A nanobody against the chemotaxis protein CheC

The surface covered by this nanobody was mostly helical, formed by the N-terminal stretch of CheC from Tenuifilum thalassicum, with a nearby loop, strand residues and a later helix at its edge. Structures were predicted and outcomes scored from those models, so nothing here was measured.

Target sequence: MKQKLYKRLNRHLNEVAMLTPEQYDSLTELVNIGFSRAANSLSELTGDRIILNVPKVKLTTVSQMEEHLSPKYPGEVSTVHQIFKGEISGDAVLVLDSKSGLKLCDLVAQYEIGHYTEYTTEAIEVLTETGNIIMNSCLGIFGNMLNVHFTFSIPHMSVTSLKAMIQSLISGKNKNDYALLITMSFIMRDSHITGYIIMLMSISSFELLISSLSKLEEN

Starting nanobody: QVQLVESGGGPVEAGGSLRLSCAASGRGPRNYIYAWFRQAPGKEREFLSVLNWRLGTTSIADSVKGRFTMSRDPAKITVYLQMNGLKPEDTAVYYCAALPSSADLNDPNILDYFDWGQGTQVTVSS

Folding the sequences together gives this model.
């Protein structure tokens, strides 16, 4: 009895918690442009070619965030985190496994792979600034294309577990709130460095982005 | 938790229309998924529709699709069920219900997390 009603209800509950096809298409197009700019910036910094996967755009509650960000790296990750605030607000994070982060530092600083064997003060500064450039390139598109205004915090670099990073990202947020989750993975073709970018935006930011995209498409 | 007060029920002739209202109050009512259910005498409670308040999205049960529409008033914390082409078999107590947006939608006990209204009677005469 309960199971029969639950199965009928479950389908409908999941339907109302998803982006519409039109919303998904519009956001994915915007995000592809932003990530392409981030990839170009990363390519210029490293001299390597960047292969981007299709972005994943999802509207989810904060309480379910960990499920959607499922661990891809069993060990330590290197992260560069920035908060942005303004007409849109949220978090942007560059994530690499710890070894890939050191290799990225080598390439950006124009050393051979293997120069950095640990996160020295210099390596931390290199990765932090790399993350800042990439994330600003990605999010700058929202400001330019949609005429929305926001500012970035000072970037913060950490070496931690993926689980701890996710918990830090959702800490202090209302678990019942919806957030727009955007993820994009990349592979650097020659060095085989892999990583991804996470953008987490408030529901009010989602509403503004959708409204702004609708106006742009009307013109 | 939210408190839910339904209104708009009553007698109606077959083929007629009614609009039910459900006013929500309490803690954080914008962070809920709202639903309509009904229960006819001697029958099990039946799911009719859901609306996600934050997203404005809706879904309607197949049994009433094309006749019933769920909506909200963004200025108030109120959801509606518009019922058209009413039939005698639509006679039931209609319940408004609310589920926290944070609820695990895959939990088989999800019905235990709903807040329920007292219900409003709809009686469709032939």
């Amino acid at each position: 009895m309960k199971q029969k009603l639950y199965k009928r209800l479950n389908r409908h509950l999941n339907e109302v918690a998803m982006l519409t096809p039109e919303q998904y298409d519009s956001l994915t197009e915007l995000v592809n442009i932003g990530f392409s700019r981030a990839a170009n910036s990363l390519s210029e910094l490293t001299g390597d070619r960047i292969i981007l996967n299709v972005p994943k755009v999802k509207l989810t509650t904060v309480s379910q965030m960990e499920e959607h960000l499922s661990p891809k790296y069993p060990g330590e990750v290197s992260t560069v985190h920035q908060i942005f605030k303004g007409e849109i607000s949220g978090d942007a994070v560059l994530v690499l496994d710890s070894k890939s982060g050191l290799k990225l530092c080598d390439l950006v600083a124009q050393y051979e792979i293997g120069h950095y064997t640990e996160y020295t003060t210099e390596a931390i500064e290199v990765l932090t600034e790399t993350g800042n450039i990439i994330m600003n390139s990605c999010l700058g598109i929202f400001g330019n294309m949609l005429n929305v205004h926001f500012t970035f915090s000072i970037p913060h670099m950490s070496v931690t577990s993926l689980k701890a990073m996710i918990q830090s990202l959702i800490s202090g947020k209302n678990k019942n709130d919806y957030a727009l989750l955007i993820t994009m993975s990349f592979i650097m073709r020659d060095s085989h460095i892999t990583g991804y970018i996470i953008m987490l935006m408030s529901i009010s930011s989602f509403e503004l982005l959708i409204s702004s995209l609708s106006k742009l498409e009307e013109n | 938790q939210v408190q839910l007060v339904e209104s708009g029920g009553g007698p109606v002739e077959a083929g007629g229309s009614l609009r039910l209202s459900c006013a929500a109050s309490g803690r954080g009512p914008r962070n809920y998924i709202y639903a309509w259910f009904r229960q006819a005498p001697g029958k099990e409670r039946e799911f009719l529709s859901v609306l996600n308040w934050r997203l404005g999205t809706t879904s309607i049960a197949d049994s009433v699709k094309g006749r019933f529409t769920m909506s909200r008033d963004p200025a108030k914390i109120t959801v509606y069920l518009q019922m058209n082409g009413l039939k005698p078999e639509d006679t039931a107590v209609y319940y408004c219900a609310a589920l926290p947006s944070s609820a695990d939608l895959n939990d088989p006990n999800i019905l235990d997390y709903f807040d329920w209204g007292q219900g409003t009677q709809v009686t469709v005469s032939s």

Numbering runs sequentially along each chain, without an antibody scheme. Initially, the binder's framework and CDR3 covered target Leu5, Tyr6, Leu9 and Leu13, while CDR2 lay over target His12, Val16 and Tyr178. Each step mutated the reference, the best design so far, and was compared with it.

The first step, Val50Met with Thr57Ile in CDR2, ranked worse. Val50 had rested against target His12 and Val16, and Thr57 had hydrogen-bonded to the Val16 backbone. Isoleucine lacks threonine's hydroxyl, a possible cost, but the variant could not be placed reliably.

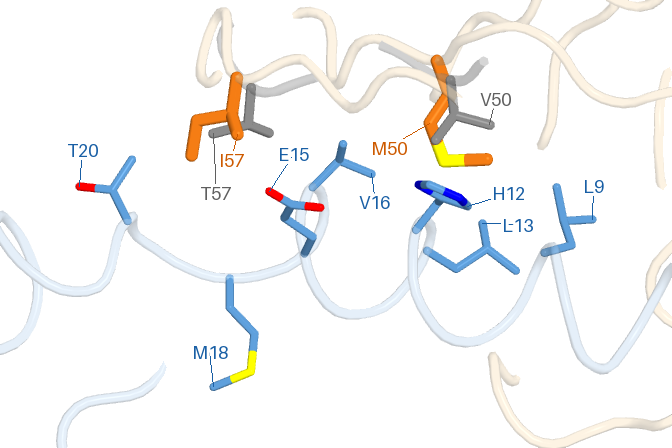
Val50Met and Thr57Ile near target His12 and Val16, with old side chains gray, new ones orange and target residues blue. Throughout, dashed lines are the polar contacts of just the one model drawn; the discussion ignores those that don't recur across predictions.

Asn52Phe with Thr57Ile, also in CDR2, ranked far worse. Asn52 had hydrogen-bonded to target Tyr178 and the Val16 backbone, so this pair removed two polar groups beside Val16. No dependable model emerged to show which loss mattered.

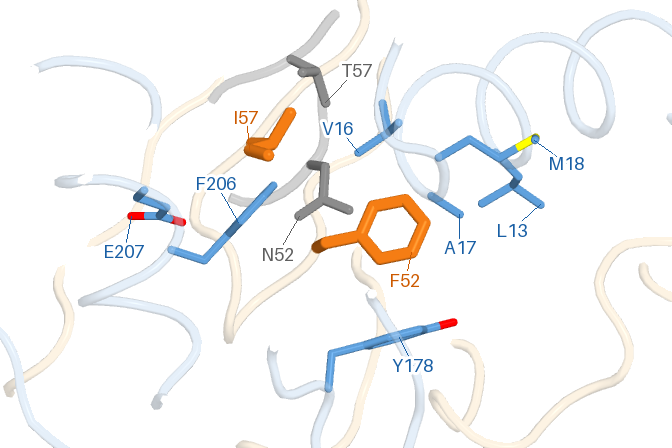
Asn52Phe and Thr57Ile near target Val16, Ala17 and Tyr178.

Combining Val50Ile and Thr57Ile with Pro108Leu in CDR3 was predicted to destabilize the complex. Pro108 had only grazed target Tyr6, and the new contacts were uncertain. Thr57Ile was common to all three setbacks, making it a suspect, although it was never tested alone.

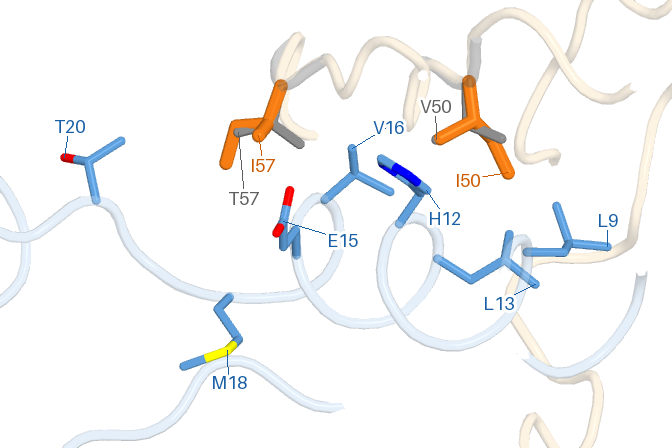
Val50Ile and Thr57Ile laid onto the reference pose, near target His12 and Val16.

Next, Asn52Tyr and Ser102Phe ranked worse. Both replaced small hydrogen-bonding residues with rings, one beside target Val16 and Tyr178, the other in CDR3 beside target Asn176. With the binding position unresolved, neither could be singled out.

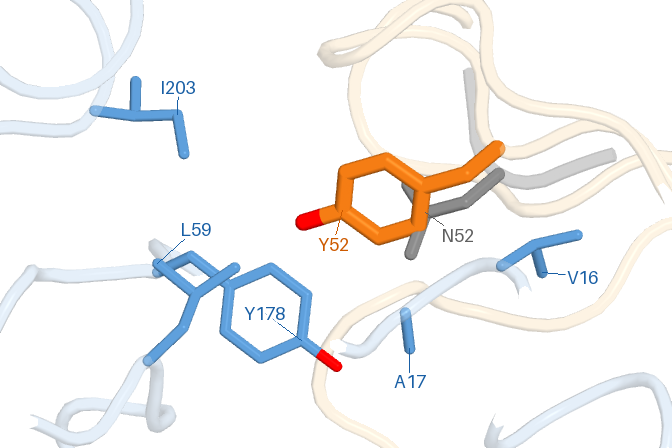
Asn52Tyr near target Val16, Ala17 and Tyr178.

Ser102Thr with Pro108Val left the ranking essentially unchanged. Thr102 still touched target Asn176 but lost serine's hydrogen bond, while Val108 leaned more fully on target Tyr6. Binder Asn31 also lost its bond to target Asp177. Gains and losses may have cancelled, and the starting design remained the reference.

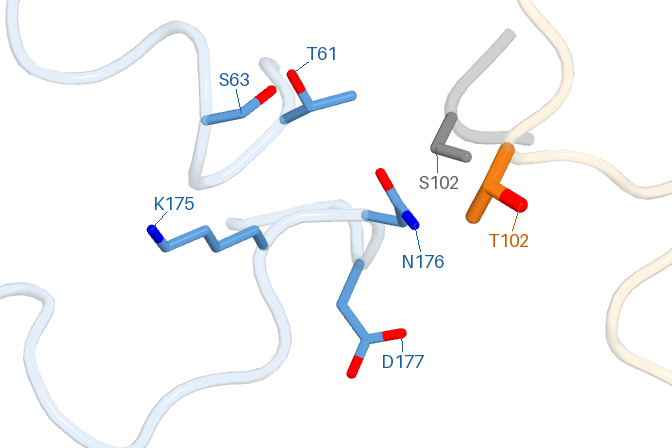
Ser102Thr near target Asn176 and Asp177.

The combination of Arg54Asn, Ser102Gln and Asn106Met ranked worse. Arg54 in CDR2 had lain against target Tyr178 and Ile203, which the shorter asparagine might struggle to reach. Asn106 had bonded to target Tyr6 through its backbone, which methionine shares. The model was too uncertain to establish a cause.

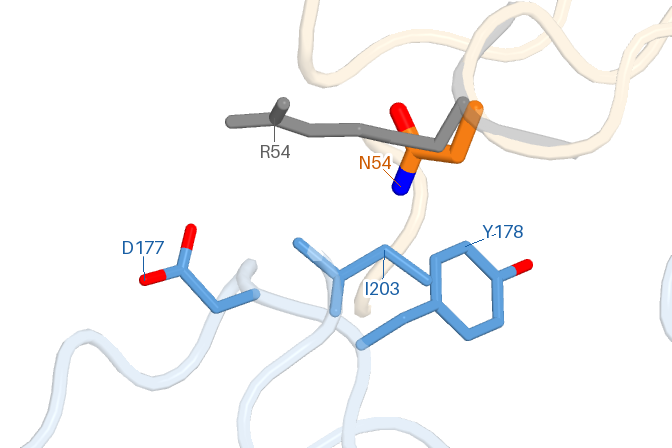
Arg54Asn laid onto the reference pose, near target Tyr178 and Ile203.

Gly28Asn in CDR1 with Asn52Phe was predicted to stabilize the complex greatly, and both were carried into a new reference. Residue 28 had no lasting target contact before or after. Phe52 gave up asparagine's hydrogen bonds but nestled among target Val16, Ala17, Tyr178 and Ile203, a largely nonpolar patch suited to a ring. Binder Arg54 gained a salt bridge to target Glu207 and the binder's Leu55 backbone bonded to target Gln23, while binder Asn31 lost its contacts. Phe52 was the likelier contributor, though not isolated, and its earlier poor showing may have reflected the accompanying Thr57Ile.

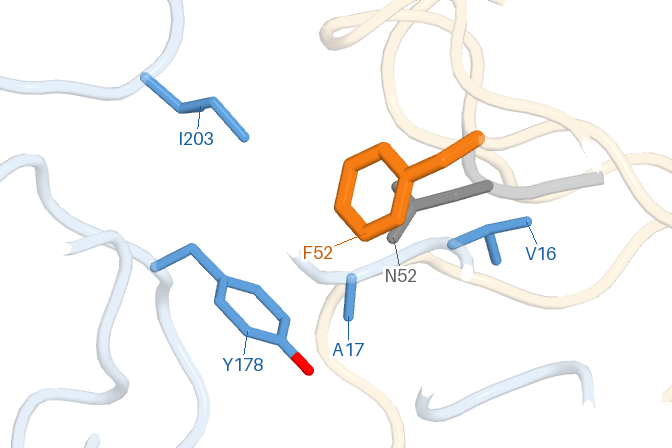
Asn52Phe among target Val16, Ala17, Tyr178 and Ile203.

Against this reference, Ile33Glu with Thr58Asp ranked far worse. Ile33 in CDR1 had covered target Leu13, while Thr58 in CDR2 had only brushed target Val16. No convincing arrangement was found, but placing negative charges beside these greasy residues was plausibly costly.

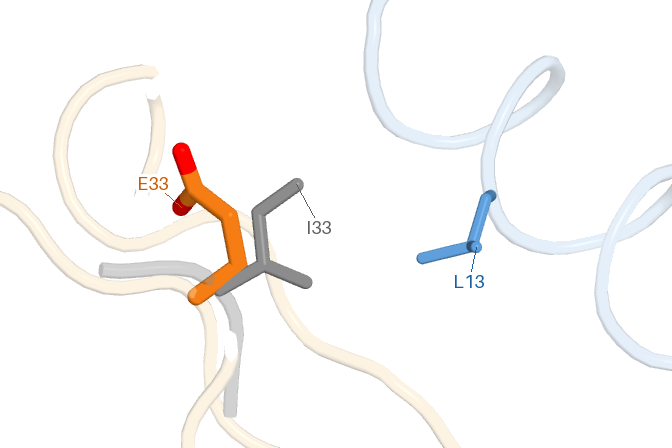
Ile33Glu laid onto the reference pose, beside target Leu13.

A large predicted destabilization followed Phe52Met, Leu55Asp and Ser102Pro. Leu55 in CDR2 had sat among target Ala17, Leu59, Ile203 and Phe206, unpromising surroundings for a carboxylate. The mutations also removed the ring at 52 and constrained the backbone at 102, which had bonded to target Asn176. Without a trustworthy structure, these remained candidate explanations.

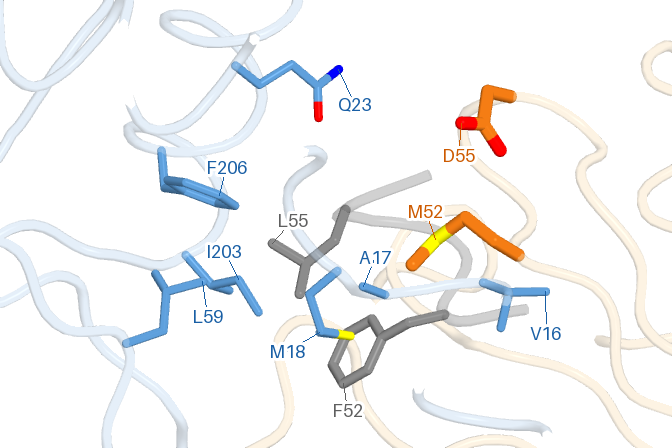
Phe52Met and Leu55Asp near target Val16, Ala17, Leu59, Ile203 and Phe206.

Thr57Ala and Ser59Glu together ranked far worse. They removed two CDR2 hydroxyls, at residues that had bonded to the target's Val16 backbone and to its His12 and Glu15. Binder Glu59 might also have repelled Glu15, although the variant's placement was unclear.

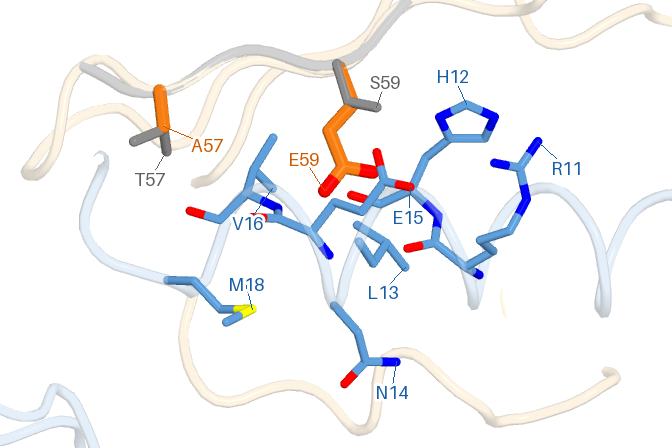
Ser59Glu and Thr57Ala laid onto the reference pose, near target His12, Glu15 and Val16.

Two CDR3 mutations, Ser101Trp and Pro108Tyr, ranked worse. Where serine had skimmed target Asn176 and Tyr178, tryptophan reached target Ile203, and Tyr108 met target Tyr6 as proline had. Binder Leu55 lost its own hold on Ile203, so the added bulk may have merely displaced existing packing.

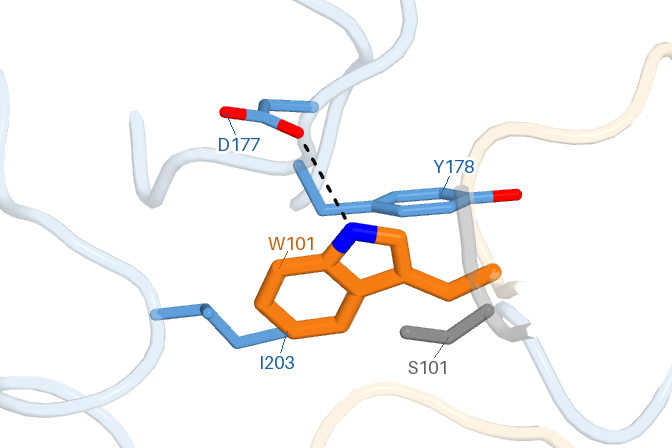
Ser101Trp near target Asp177, Tyr178 and Ile203.

Phe52Tyr with Ser59Arg was predicted to destabilize the complex substantially. Tyr52 kept phenylalanine's other contacts but lost target Tyr178. Arg59 formed a salt bridge with target Glu15, yet gave up serine's hydrogen bonds to Glu15 and target His12. Either the ring's extra hydroxyl or arginine's size may have fitted poorly, and the new charge pair did not rescue the design.

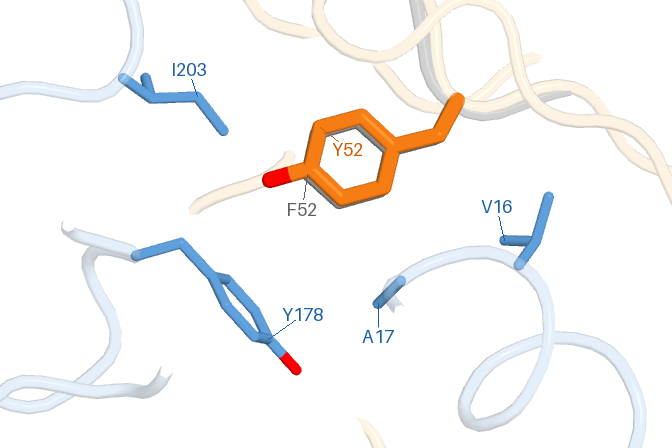
Phe52Tyr among target Val16, Ala17, Tyr178 and Ile203.

Reverting with Phe52Asn while adding Arg54Ile ranked far worse. Asn52 regained its bond to the target's Val16 backbone but lacked the ring's contacts with target Ala17, Tyr178 and Ile203. Ile54 settled against target Leu59, Tyr178, Ile203 and Phe206, at the price of the Glu207 salt bridge. That new packing apparently could not replace what was lost.

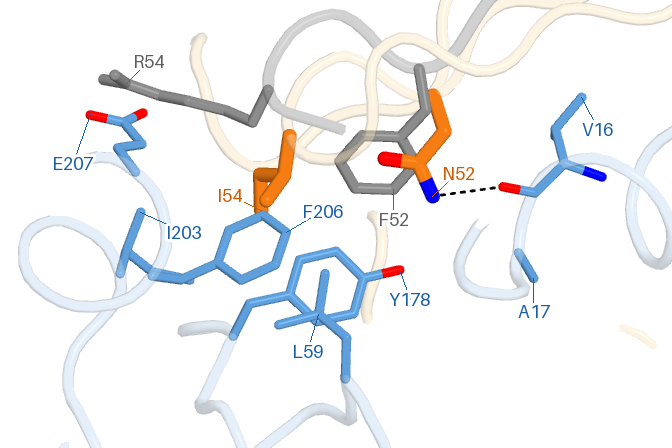
Arg54Ile and Phe52Asn near target Val16, Tyr178, Ile203 and Glu207.

The step pairing Thr57Lys with Asp107Asn in CDR3 also ranked far worse. Lys57 traded the bond to the target's Val16 backbone for bonds to its Glu15 and Met18 backbone, while residue 107 stayed marginal to target Tyr6. Binder Phe52 lost target Ile203 and binder Ser102 lost its bond to target Asn176, suggesting that the longer side chain unsettled the fit.

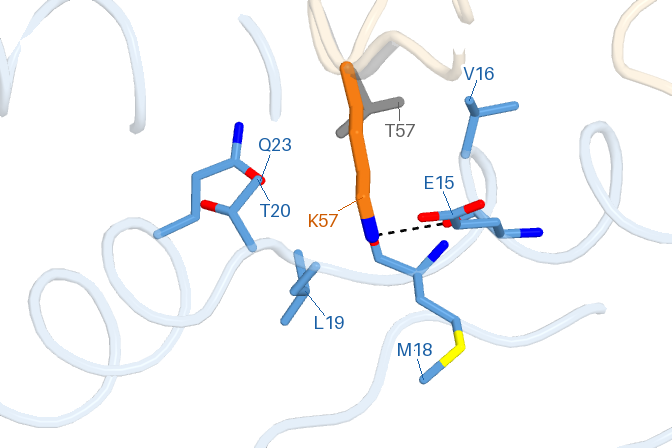
Thr57Lys near target Glu15, Val16, Met18 and Thr20.

With Arg54Ile and Asp104Tyr, the design ranked far worse. Ile54 touched target Ile203 but could not pair with target Glu207, and Tyr104 in CDR3 lost aspartate's faint contact with target Asn176. Binder Phe52 and Leu55 both slipped off Ile203. Two poor results with Ile54 suggested that arginine helped secure this edge.

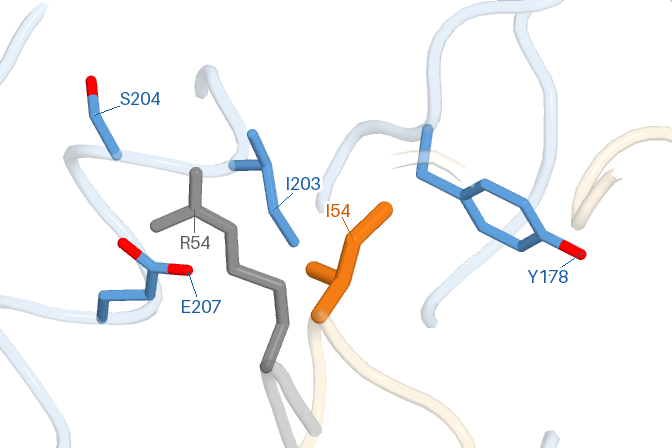
Arg54Ile near target Ile203 and Glu207.

Val50Met, Ser102Asn and Ile110Tyr were predicted to stabilize the complex, and all three were kept. Met50 retained valine's contacts and extended to target Leu13. Asn102 exchanged a backbone bond to target Asn176 for a hydrogen bond to target Asp177. In CDR3, Ile110 had simply rested on target Tyr6, whereas Tyr110 also reached Leu13 and hydrogen-bonded to the target's Asn10 and Tyr6 backbone. Binder Leu105 and Asn106 lost their bonds to those two residues. Fuller coverage of the helix may explain the gain, but no mutation could take sole credit. Val50Met's tolerance here added to the suspicion of Thr57Ile in the first step.

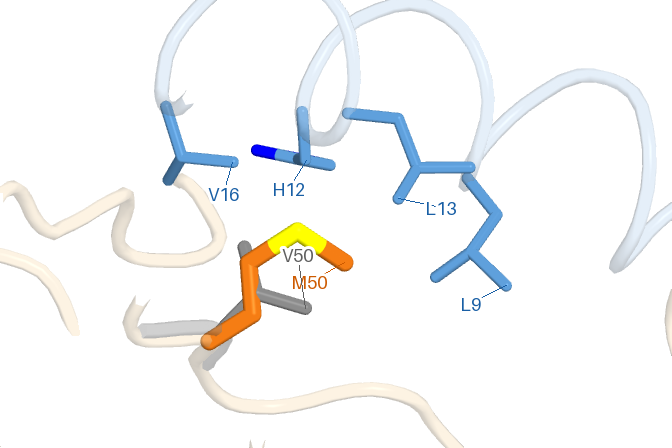
Val50Met near target His12, Leu13 and Val16.

That design was the best overall, carrying Gly28Asn, Val50Met, Asn52Phe, Ser102Asn and Ile110Tyr. It ranked far better than the start, with a confidently predicted interface.

Final nanobody: QVQLVESGGGPVEAGGSLRLSCAASGRNPRNYIYAWFRQAPGKEREFLSMLFWRLGTTSIADSVKGRFTMSRDPAKITVYLQMNGLKPEDTAVYYCAALPSNADLNDPNYLDYFDWGQGTQVTVSS

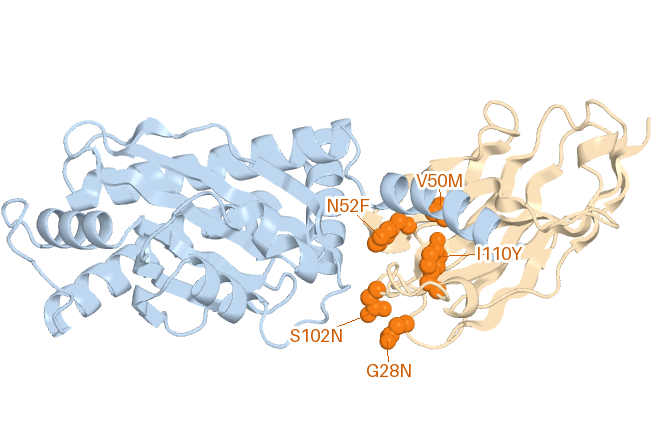
The final complex, with the target pale blue, the binder pale orange and side chains that differ from the start as orange spheres.

The predictions favored nonpolar cover for the target's N-terminal helix. Binder Phe37, Phe47, Leu111 and Phe114 covered target Leu5 and Leu9, while binder Ile33, Met50, Leu105 and Tyr110 met target Leu13, the tyrosine adding hydrogen bonds. Around target Val16, Ala17, Tyr178 and Ile203, the models preferred phenylalanine at binder position 52 with leucine at 55.

The polar margins were best served by small hydroxyl residues at binder positions 57 and 59, asparagine at 102, and complementary charges: binder Arg30 and Arg54 with target Glu207, binder Asp62 with target Arg11, and binder Asp112 with target Lys2. Although mutations were always tested in combination, the predictions argued against acidic residues at binder positions 33 and 55, replacing Arg54, Thr57 or Ser59, and adding bulk that takes target Ile203 away from CDR2.